Scientist: The target is a DUF551 domain-containing protein from Cytophagales: MNQKASSINWINIRDQQPMGEIQVLAIGHQDEMLIGLCYRQGDGFNCKAESAILENVSHWLNLGELRSLLHLQRPDQ

The starting binder is a nanobody, numbered sequentially along its chain: QVQLQESGGGLVQAGGSLRLSCAASEHIPGVVALGWFRQAPGKEREFVAAIFADGVSTYYADSVKGRFTISRDNAKRTQYLQMSSLKPEDTAVYYCAAIPLTLGESTGTLYFYWGQGTQVTVSS

This is the structural model for those sequences.
């Protein structure tokens, strides 16, 4: 078993909302996940992709940061 | 202990196709992405493709975009890499990965579970 840890910011949407049209990995209260654009809906936030909506987003991750970490993986040797 | 096992590698002529499979021995909680990486002799391991936890969002390295397709079957705990229009430059050991996220107070930690690798050789 070969694991390599990398840290990434996961942000409570009540503390900081994604700005503009940033694609994010949104995380719901039941650990549901969707990649899309977050927007305000009533007293909460949703995340919309082309064919799906995740309601009541709790946290989000910057998708660009996640993709960058995928490129930085060193050989598992 | 979680194990990932690749299959489907082999020798293929340029312009040909292969489908790689990767099966996980057990469920991995918190996976945010599944992916494929490759390593050619004398080179560092490089990213090839990822499919994210929503099951539809994908991300490809520029060198394979339009030729490779990643997919998954959650019921079988299996991910696939369909490779088409193969070139000699695609020759490498291909590794699958499962990428869980463990959440802390304000940061998460990404872990990489790696397979053992499968050889793909593309002849001219």
């Amino acid at each position: 078993m070969n694991q390599k840890a990398s840290s990434i910011n996961w942000i409570n949407i009540r503390d900081q909302q994604p700005m503009g049209e940033i694609q994010v990995l949104a995380i719901g209260h039941q650990d549901e996940m969707l990649i899309g654009l977050c927007y305000r809906q009533g007293d909460g936030f949703n995340c919309k992709a082309e064919s799906a909506i995740l309601e009541n987003v709790s946290h989000w991750l910057n998708l660009g940061e996640l993709r960058s970490l995928l490129h930085l993986q060193r050989p598992d040797q | 202990q979680v194990q990932l096992q690749e299959s489907g590698g082999g020798l293929v002529q340029a312009g040909g196709s292969l489908r790689l499979s990767c099966a996980a021995s057990e469920h991995i909680p918190g996976v945010v992405a599944l992916g494929w990486f490759r390593q050619a002799p004398g080179k560092e391991r490089e990213f090839v493709a990822a499919i994210f936890a929503d099951g539809v969002s994908t991300y490809y390295a520029d060198s394979v975009k339009g030729r490779f397709t990643i997919s998954r079957d959650n019921a079988k705990r299996t991910q696939y890499l369909q490779m088409s229009s193969l070139k000699p430059e695609d020759t490498a050991v291909y590794y699958c990965a499962a990428i869980p996220l463990t959440l802390g107070e304000s940061t998460g930690t990404l872990y990489f579970y790696w397979g053992q690798g499968t050889q793909v050789t593309v002849s001219s």

Where does it sit?

Colleague: Its CDR2 and framework meet a target helix carrying L63, L66, R67, L70 and H71. CDR1 and CDR2 touch target strand residues L25 and M33 to I35, while CDR3 follows the target's N-terminal loop to W10. Every structure and outcome here is computed, with nothing measured in a lab. Each mutant is compared with the reference, the best design so far.

Scientist: Take L110Y in CDR3. The leucine rests against target I8, L66 and L69, and its backbone hydrogen-bonds to target S6. Is affinity likely to rise or fall?

Colleague: It is predicted to fall. The mutant has no reliable pose, though a tyrosine ring may be too bulky for that nonpolar spot.

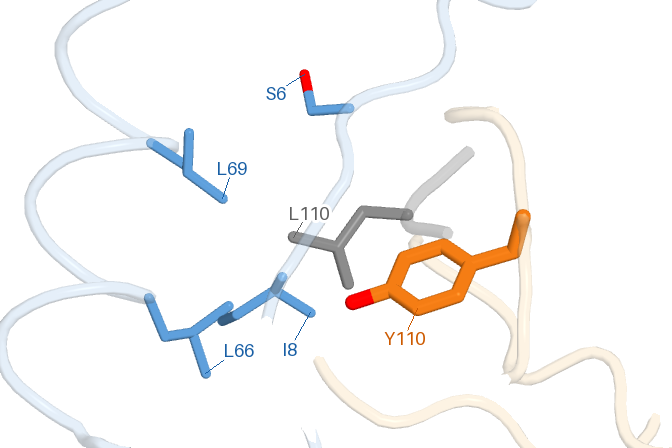
L110Y laid onto the earlier pose near target S6, I8, L66 and L69, with the old side chain gray, the new one orange and target residues blue. Each close-up shows one of several predicted models, with close polar atoms joined by dashes; the text goes by what most predictions agree on, which may be fewer bonds.

Scientist: In CDR3's T107S/G108F/F112Y, T107 grazes target I8 to W10, G108 pairs backbones with target I8, and F112 touches target L70 and Q73. Which way does binding move?

Colleague: Downward, in the prediction. The placement becomes uncertain, and no single change can be blamed.

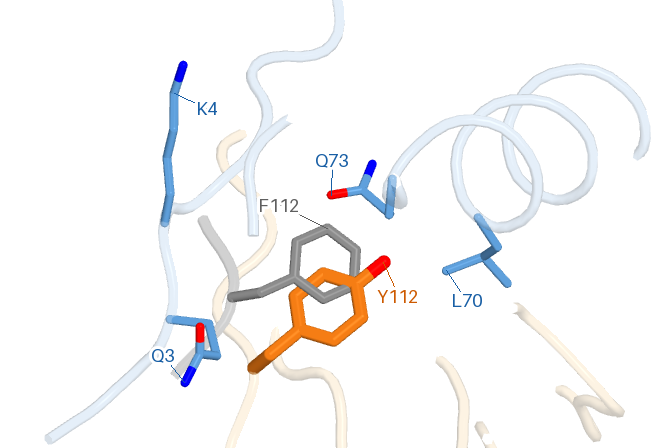
F112Y with target Q3, K4, L70 and Q73.

Scientist: A53F changes a CDR2 alanine that touches target M33. Better or worse than the reference?

Colleague: Predicted better, so it becomes the reference. The ring spreads over target L25, M33, L34 and I35, probably burying greasy strand surface that a methyl group cannot reach.

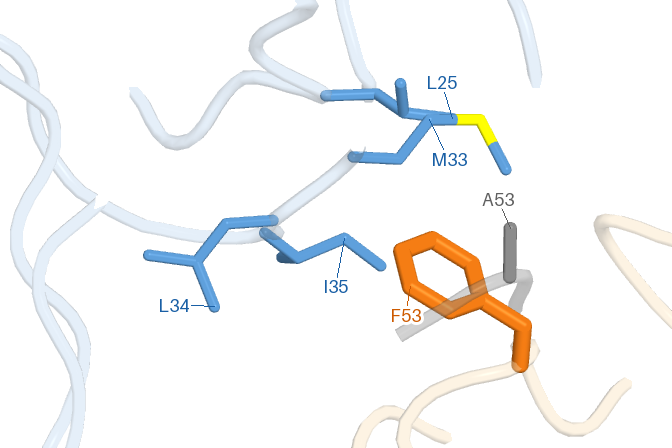
A53F with target L25, M33, L34 and I35.

Scientist: L110R replaces the leucine now lying against target I8 and L66. Gain or loss?

Colleague: A large predicted loss, with no trustworthy pose. Burying a charge among nonpolar side chains would be costly, which may explain it.

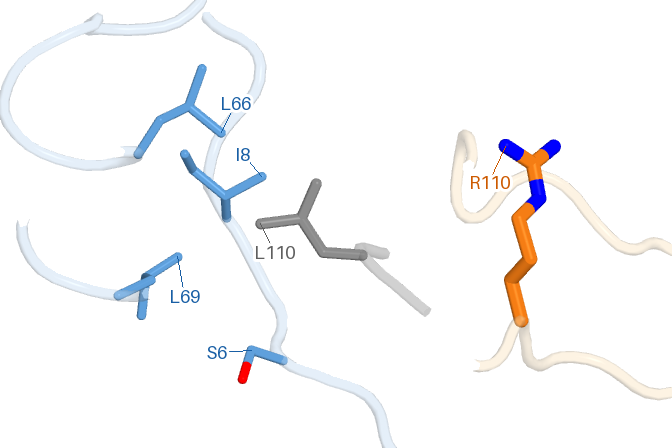
L110R laid onto the earlier pose near target S6, I8, L66 and L69.

Scientist: What direction does Y59L take? That CDR2 tyrosine leans on target R67 and H71 and hydrogen-bonds to the histidine.

Colleague: Steeply downward for modelled binding, and the pose is unresolved. Leucine cannot make that hydrogen bond and presumably offers these polar neighbours little.

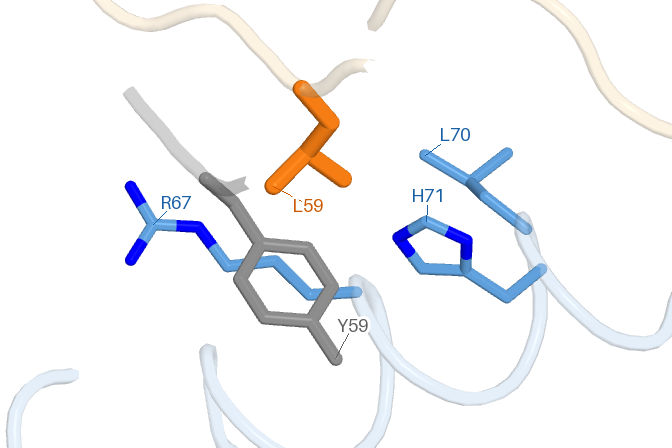
Y59L with target R67, L70 and H71.

Scientist: How does F112Q compare, given the phenylalanine's contact with target L70 and Q73?

Colleague: It is computed to bind worse. Q112 keeps target Q73 and pairs backbones with target K4, but leaves L70. Among other shifts, binder F47 also leaves L70 and binder Y59 loses its hydrogen bond. The ring may help seat the binder on the helix.

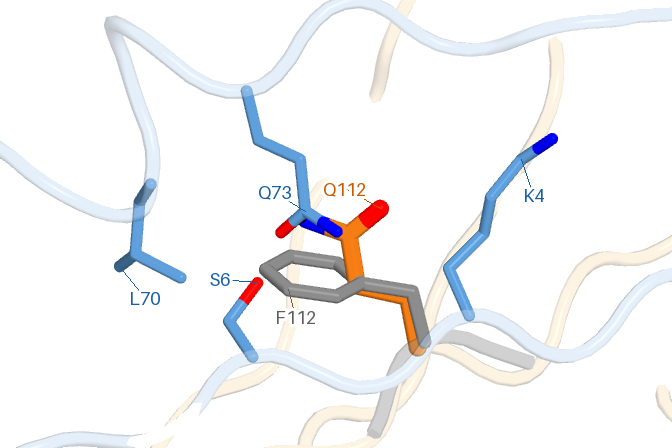
F112Q with target K4, S6, L70 and Q73.

Scientist: L103R alters a CDR3 leucine lying on target W10 and I27. Does affinity gain or lose?

Colleague: Neither, as predicted affinity holds, and the reference stays. Arginine keeps both contacts, adding a salt bridge to target D31 and a hydrogen bond to target H59. The cost of stripping water from those groups may cancel the benefit.

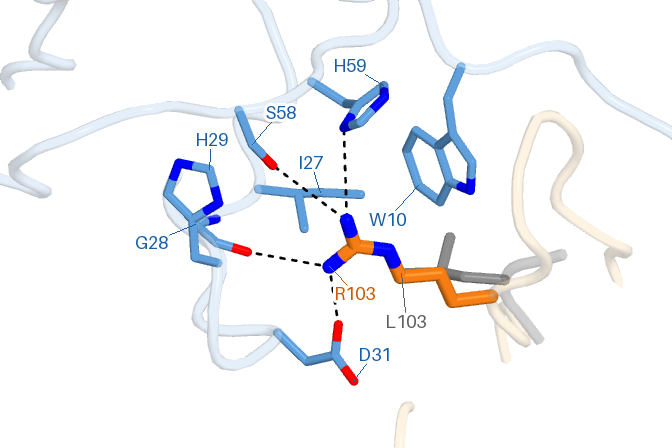
L103R with target W10, I27, D31 and H59.

Scientist: F52I changes the CDR2 ring that meets target I35, L63 and L66. Where does binding go?

Colleague: Sharply down in the prediction, without a dependable pose. Isoleucine is hydrophobic too, so the ring's size and shape probably matter for bridging strand and helix.

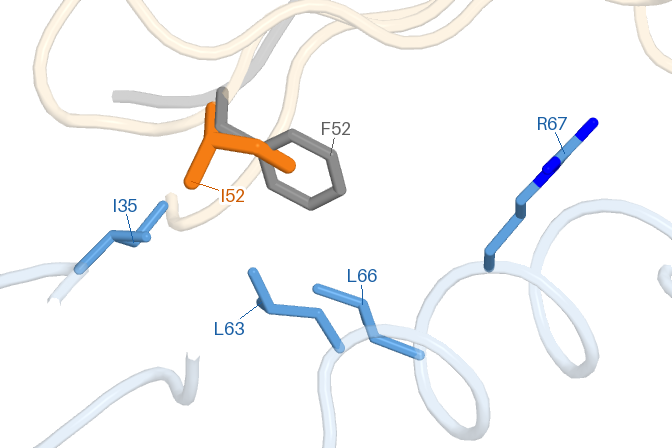
F52I with target I35, L63, L66 and R67.

Scientist: Is Y59W/G104A/T109R better or worse? Y59 contacts target R67 and H71, while in CDR3, G104 skims target W10 and T109 skims target A5 to S7.

Colleague: Predicted far worse, with no settled placement. Tryptophan could crowd the helix, alanine could restrict the loop, and arginine adds bulk and charge, but their effects cannot be separated.

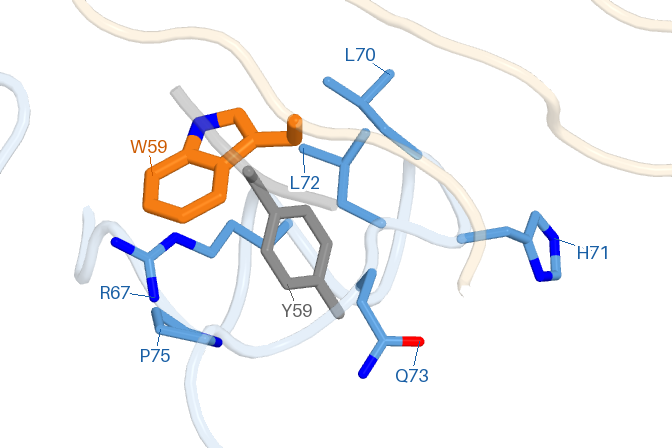
Y59W with target R67, L70, H71 and Q73.

Scientist: What about L110Y on the reference carrying F53, where the leucine touches target I8 and L66?

Colleague: It is expected to lose affinity, again with an uncertain pose. The added strand contact apparently does not make up for tyrosine here.

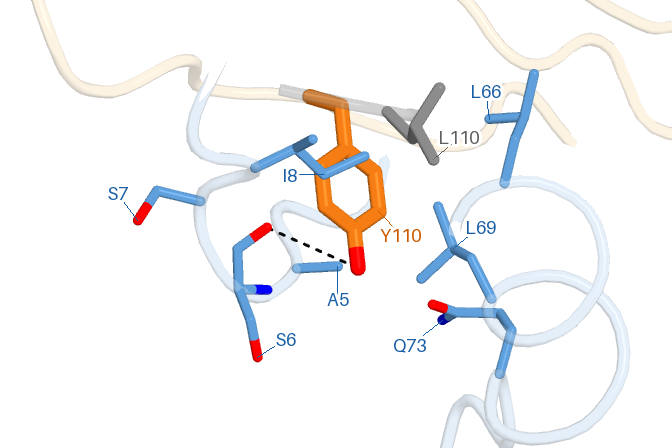
L110Y with target S6, I8, L66 and L69.

Scientist: Y59D puts aspartate in place of the tyrosine beside target R67 and H71. Up or down?

Colleague: Up, by prediction, and it is carried forward. D59 keeps both contacts and the H71 hydrogen bond, and forms a salt bridge with R67. Binder T58's backbone also bonds to R67, and binder F52 and I99 gain target L70. Given the leucine result, polar complementarity seems to matter more than hydrophobic bulk.

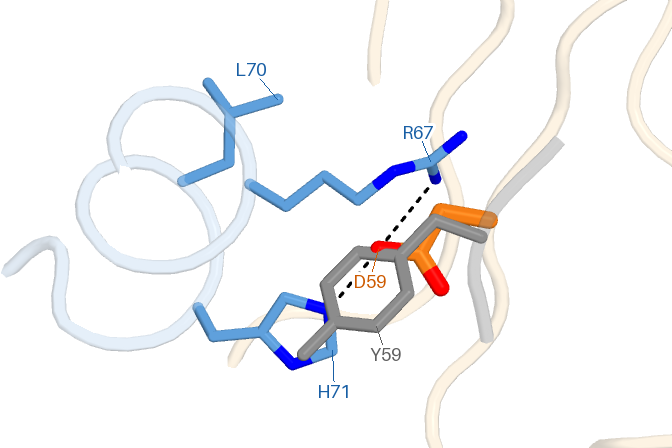
Y59D with target R67, L70 and H71.

Scientist: How does S57P fare? This CDR2 serine only brushes target I35 and R67.

Colleague: Worse in the prediction. Proline just grazes target Q23 and R67, and the hydrogen bonds from binder T58 to target R67 and binder G104 to target W10 disappear. Its rigid backbone may shift CDR2.

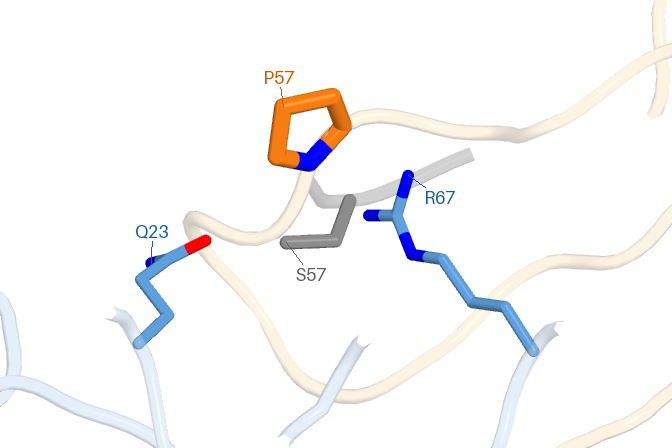
S57P near target Q23 and R67, with the old binder laid onto the new pose.

Scientist: In CDR3, S106T changes a serine in faint contact with target W10. Any gain or loss?

Colleague: Predicted affinity stays about level, so the reference stands. Threonine only brushes target N9 and W10, leaving its extra methyl seemingly little to do.

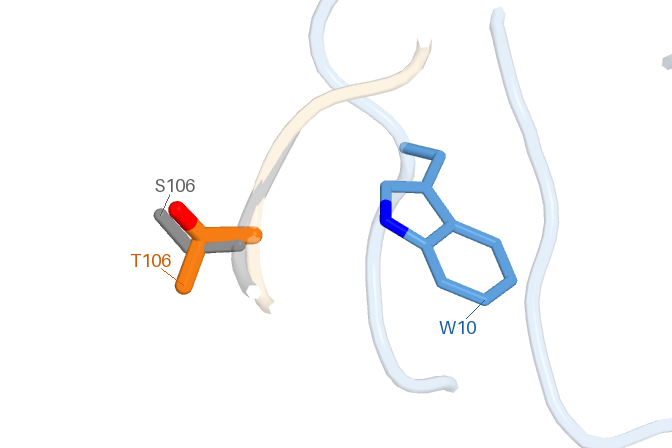
S106T with target W10.

Scientist: In D59E/G108A, the aspartate engages target R67 and H71, and the glycine pairs backbones with target I8. Which direction?

Colleague: Modelled binding improves, and both changes stay. Those interactions persist, binder T109 bonds to target S7, and binder D54 touches target I35, although binder I99 and F112 leave target L70. Glutamate's reach or alanine's steadier backbone could be responsible.

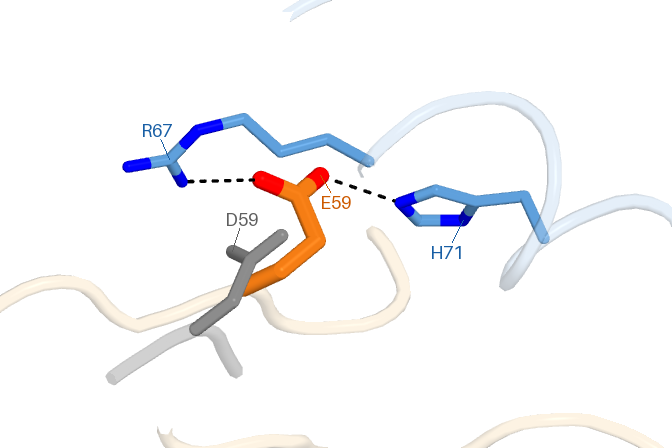
D59E with target R67 and H71.

Scientist: Does S57N/L103Y/S106T come out better or worse? S57 lightly touches target Q23, I35, L63 and R67. L103 lies on target W10, I27 and D31, and S106 now pairs backbones with W10.

Colleague: Predicted better, making it the reference. N57 contacts target I35 and hydrogen-bonds to target R67, Y103 covers target W10 and I27, and T106 keeps the backbone bond. S106T alone looked neutral earlier, which points to the other changes without distinguishing between them.

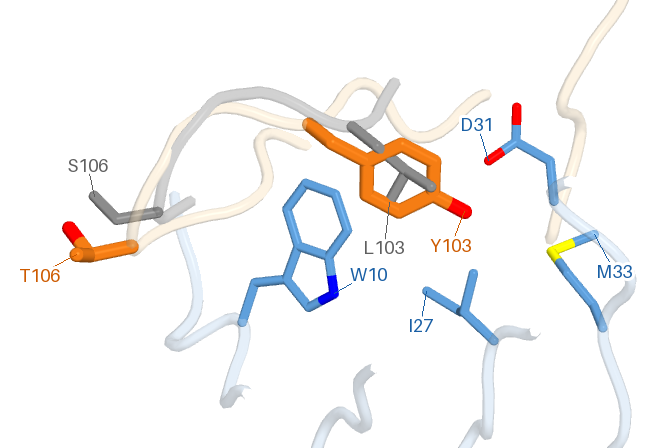
L103Y and S106T with target W10, I27, D31 and M33.

Scientist: A108F enlarges the alanine that touches target W10 and pairs backbones with target I8. Is affinity gained or lost?

Colleague: Lost, in the prediction. The backbone bond survives and the ring meets target I8, W10 and L61, so contacts alone don't explain it. Crowding is possible, and would fit the earlier mutant containing G108F.

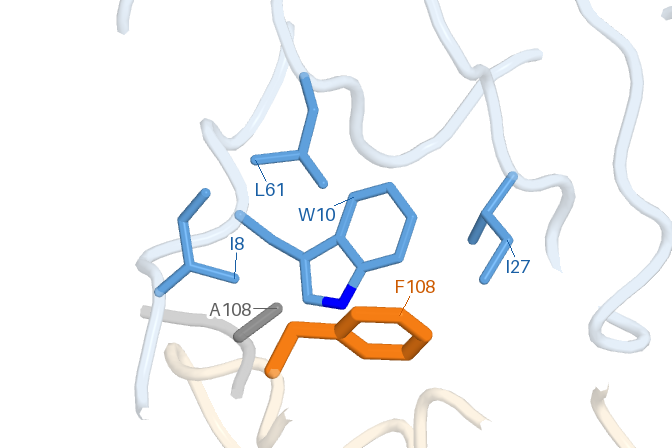
A108F with target I8, W10, I27 and L61.

Scientist: P100L changes a CDR3 proline with no lasting target contact. Does binding move?

Colleague: Upward, as computed, and the change is kept. Leucine makes no lasting contact either, and binder T109, L110 and F112 each lose an interaction. The contacts don't account for the gain, though removing proline might let the loop relax.

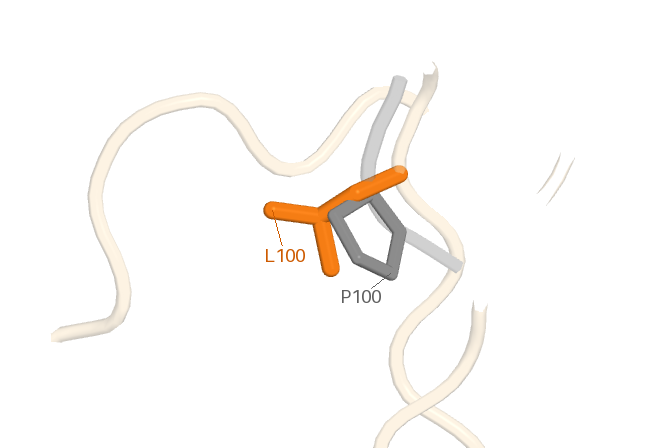
P100L, with no target residue close enough to be drawn.

Scientist: F53P replaces the ring covering target L25, M33, L34 and I35. Better or worse?

Colleague: Predicted worse. Proline keeps L25 and M33 but gives up L34 and I35. Binder V32 shifts, and binder T106 loses its bond to target W10. As with alanine, a small side chain probably leaves too much strand uncovered.

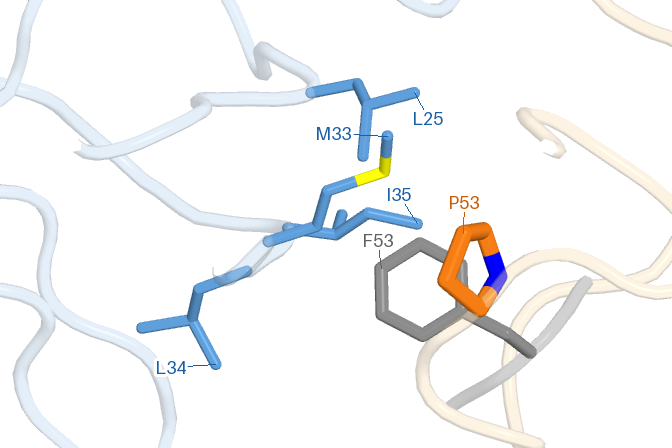
F53P with target L25, M33, L34 and I35.

Scientist: Which design is best overall?

Colleague: The one carrying A53F/S57N/Y59E/P100L/L103Y/S106T/G108A. It has a confidently modelled interface and is predicted to bind far better than the start: QVQLQESGGGLVQAGGSLRLSCAASEHIPGVVALGWFRQAPGKEREFVAAIFFDGVNTEYADSVKGRFTISRDNAKRTQYLQMSSLKPEDTAVYYCAAILLTYGETTATLYFYWGQGTQVTVSS

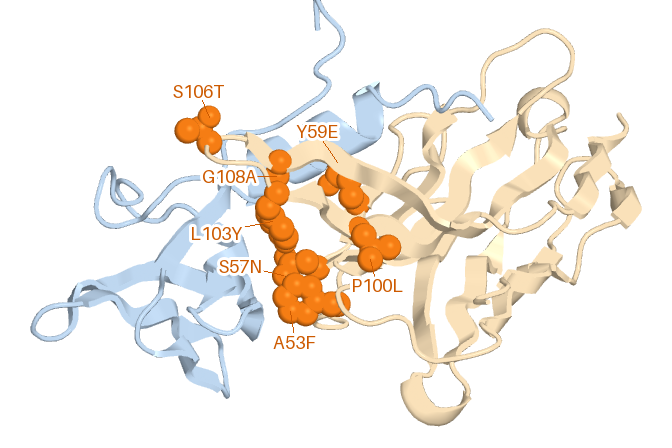
The final complex, with the target pale blue, the binder pale orange and side chains that differ from the start as orange spheres.

Scientist: So what does this target want from a binder?

Colleague: The predictions favor aromatic rings at binder 52 and 53, covering the target's hydrophobic strands and adjoining helix. They favor an acid at binder 59, facing target R67 and H71, with binder N57 and the T58 backbone also bonding to R67.

In CDR3, they favor backbone hydrogen bonds to target I8 and W10, a small residue at 108, leucine at 110 and phenylalanine at 112. Binder 103 accepts varied large side chains over target W10 and I27, and leucine is preferred to proline at binder 100, for unclear reasons.

On the binder, they argue against proline at 53 or 57, isoleucine at 52, leucine at 59, phenylalanine at 108, tyrosine or arginine at 110, and glutamine at 112. Extra contacts alone do not guarantee better predicted binding.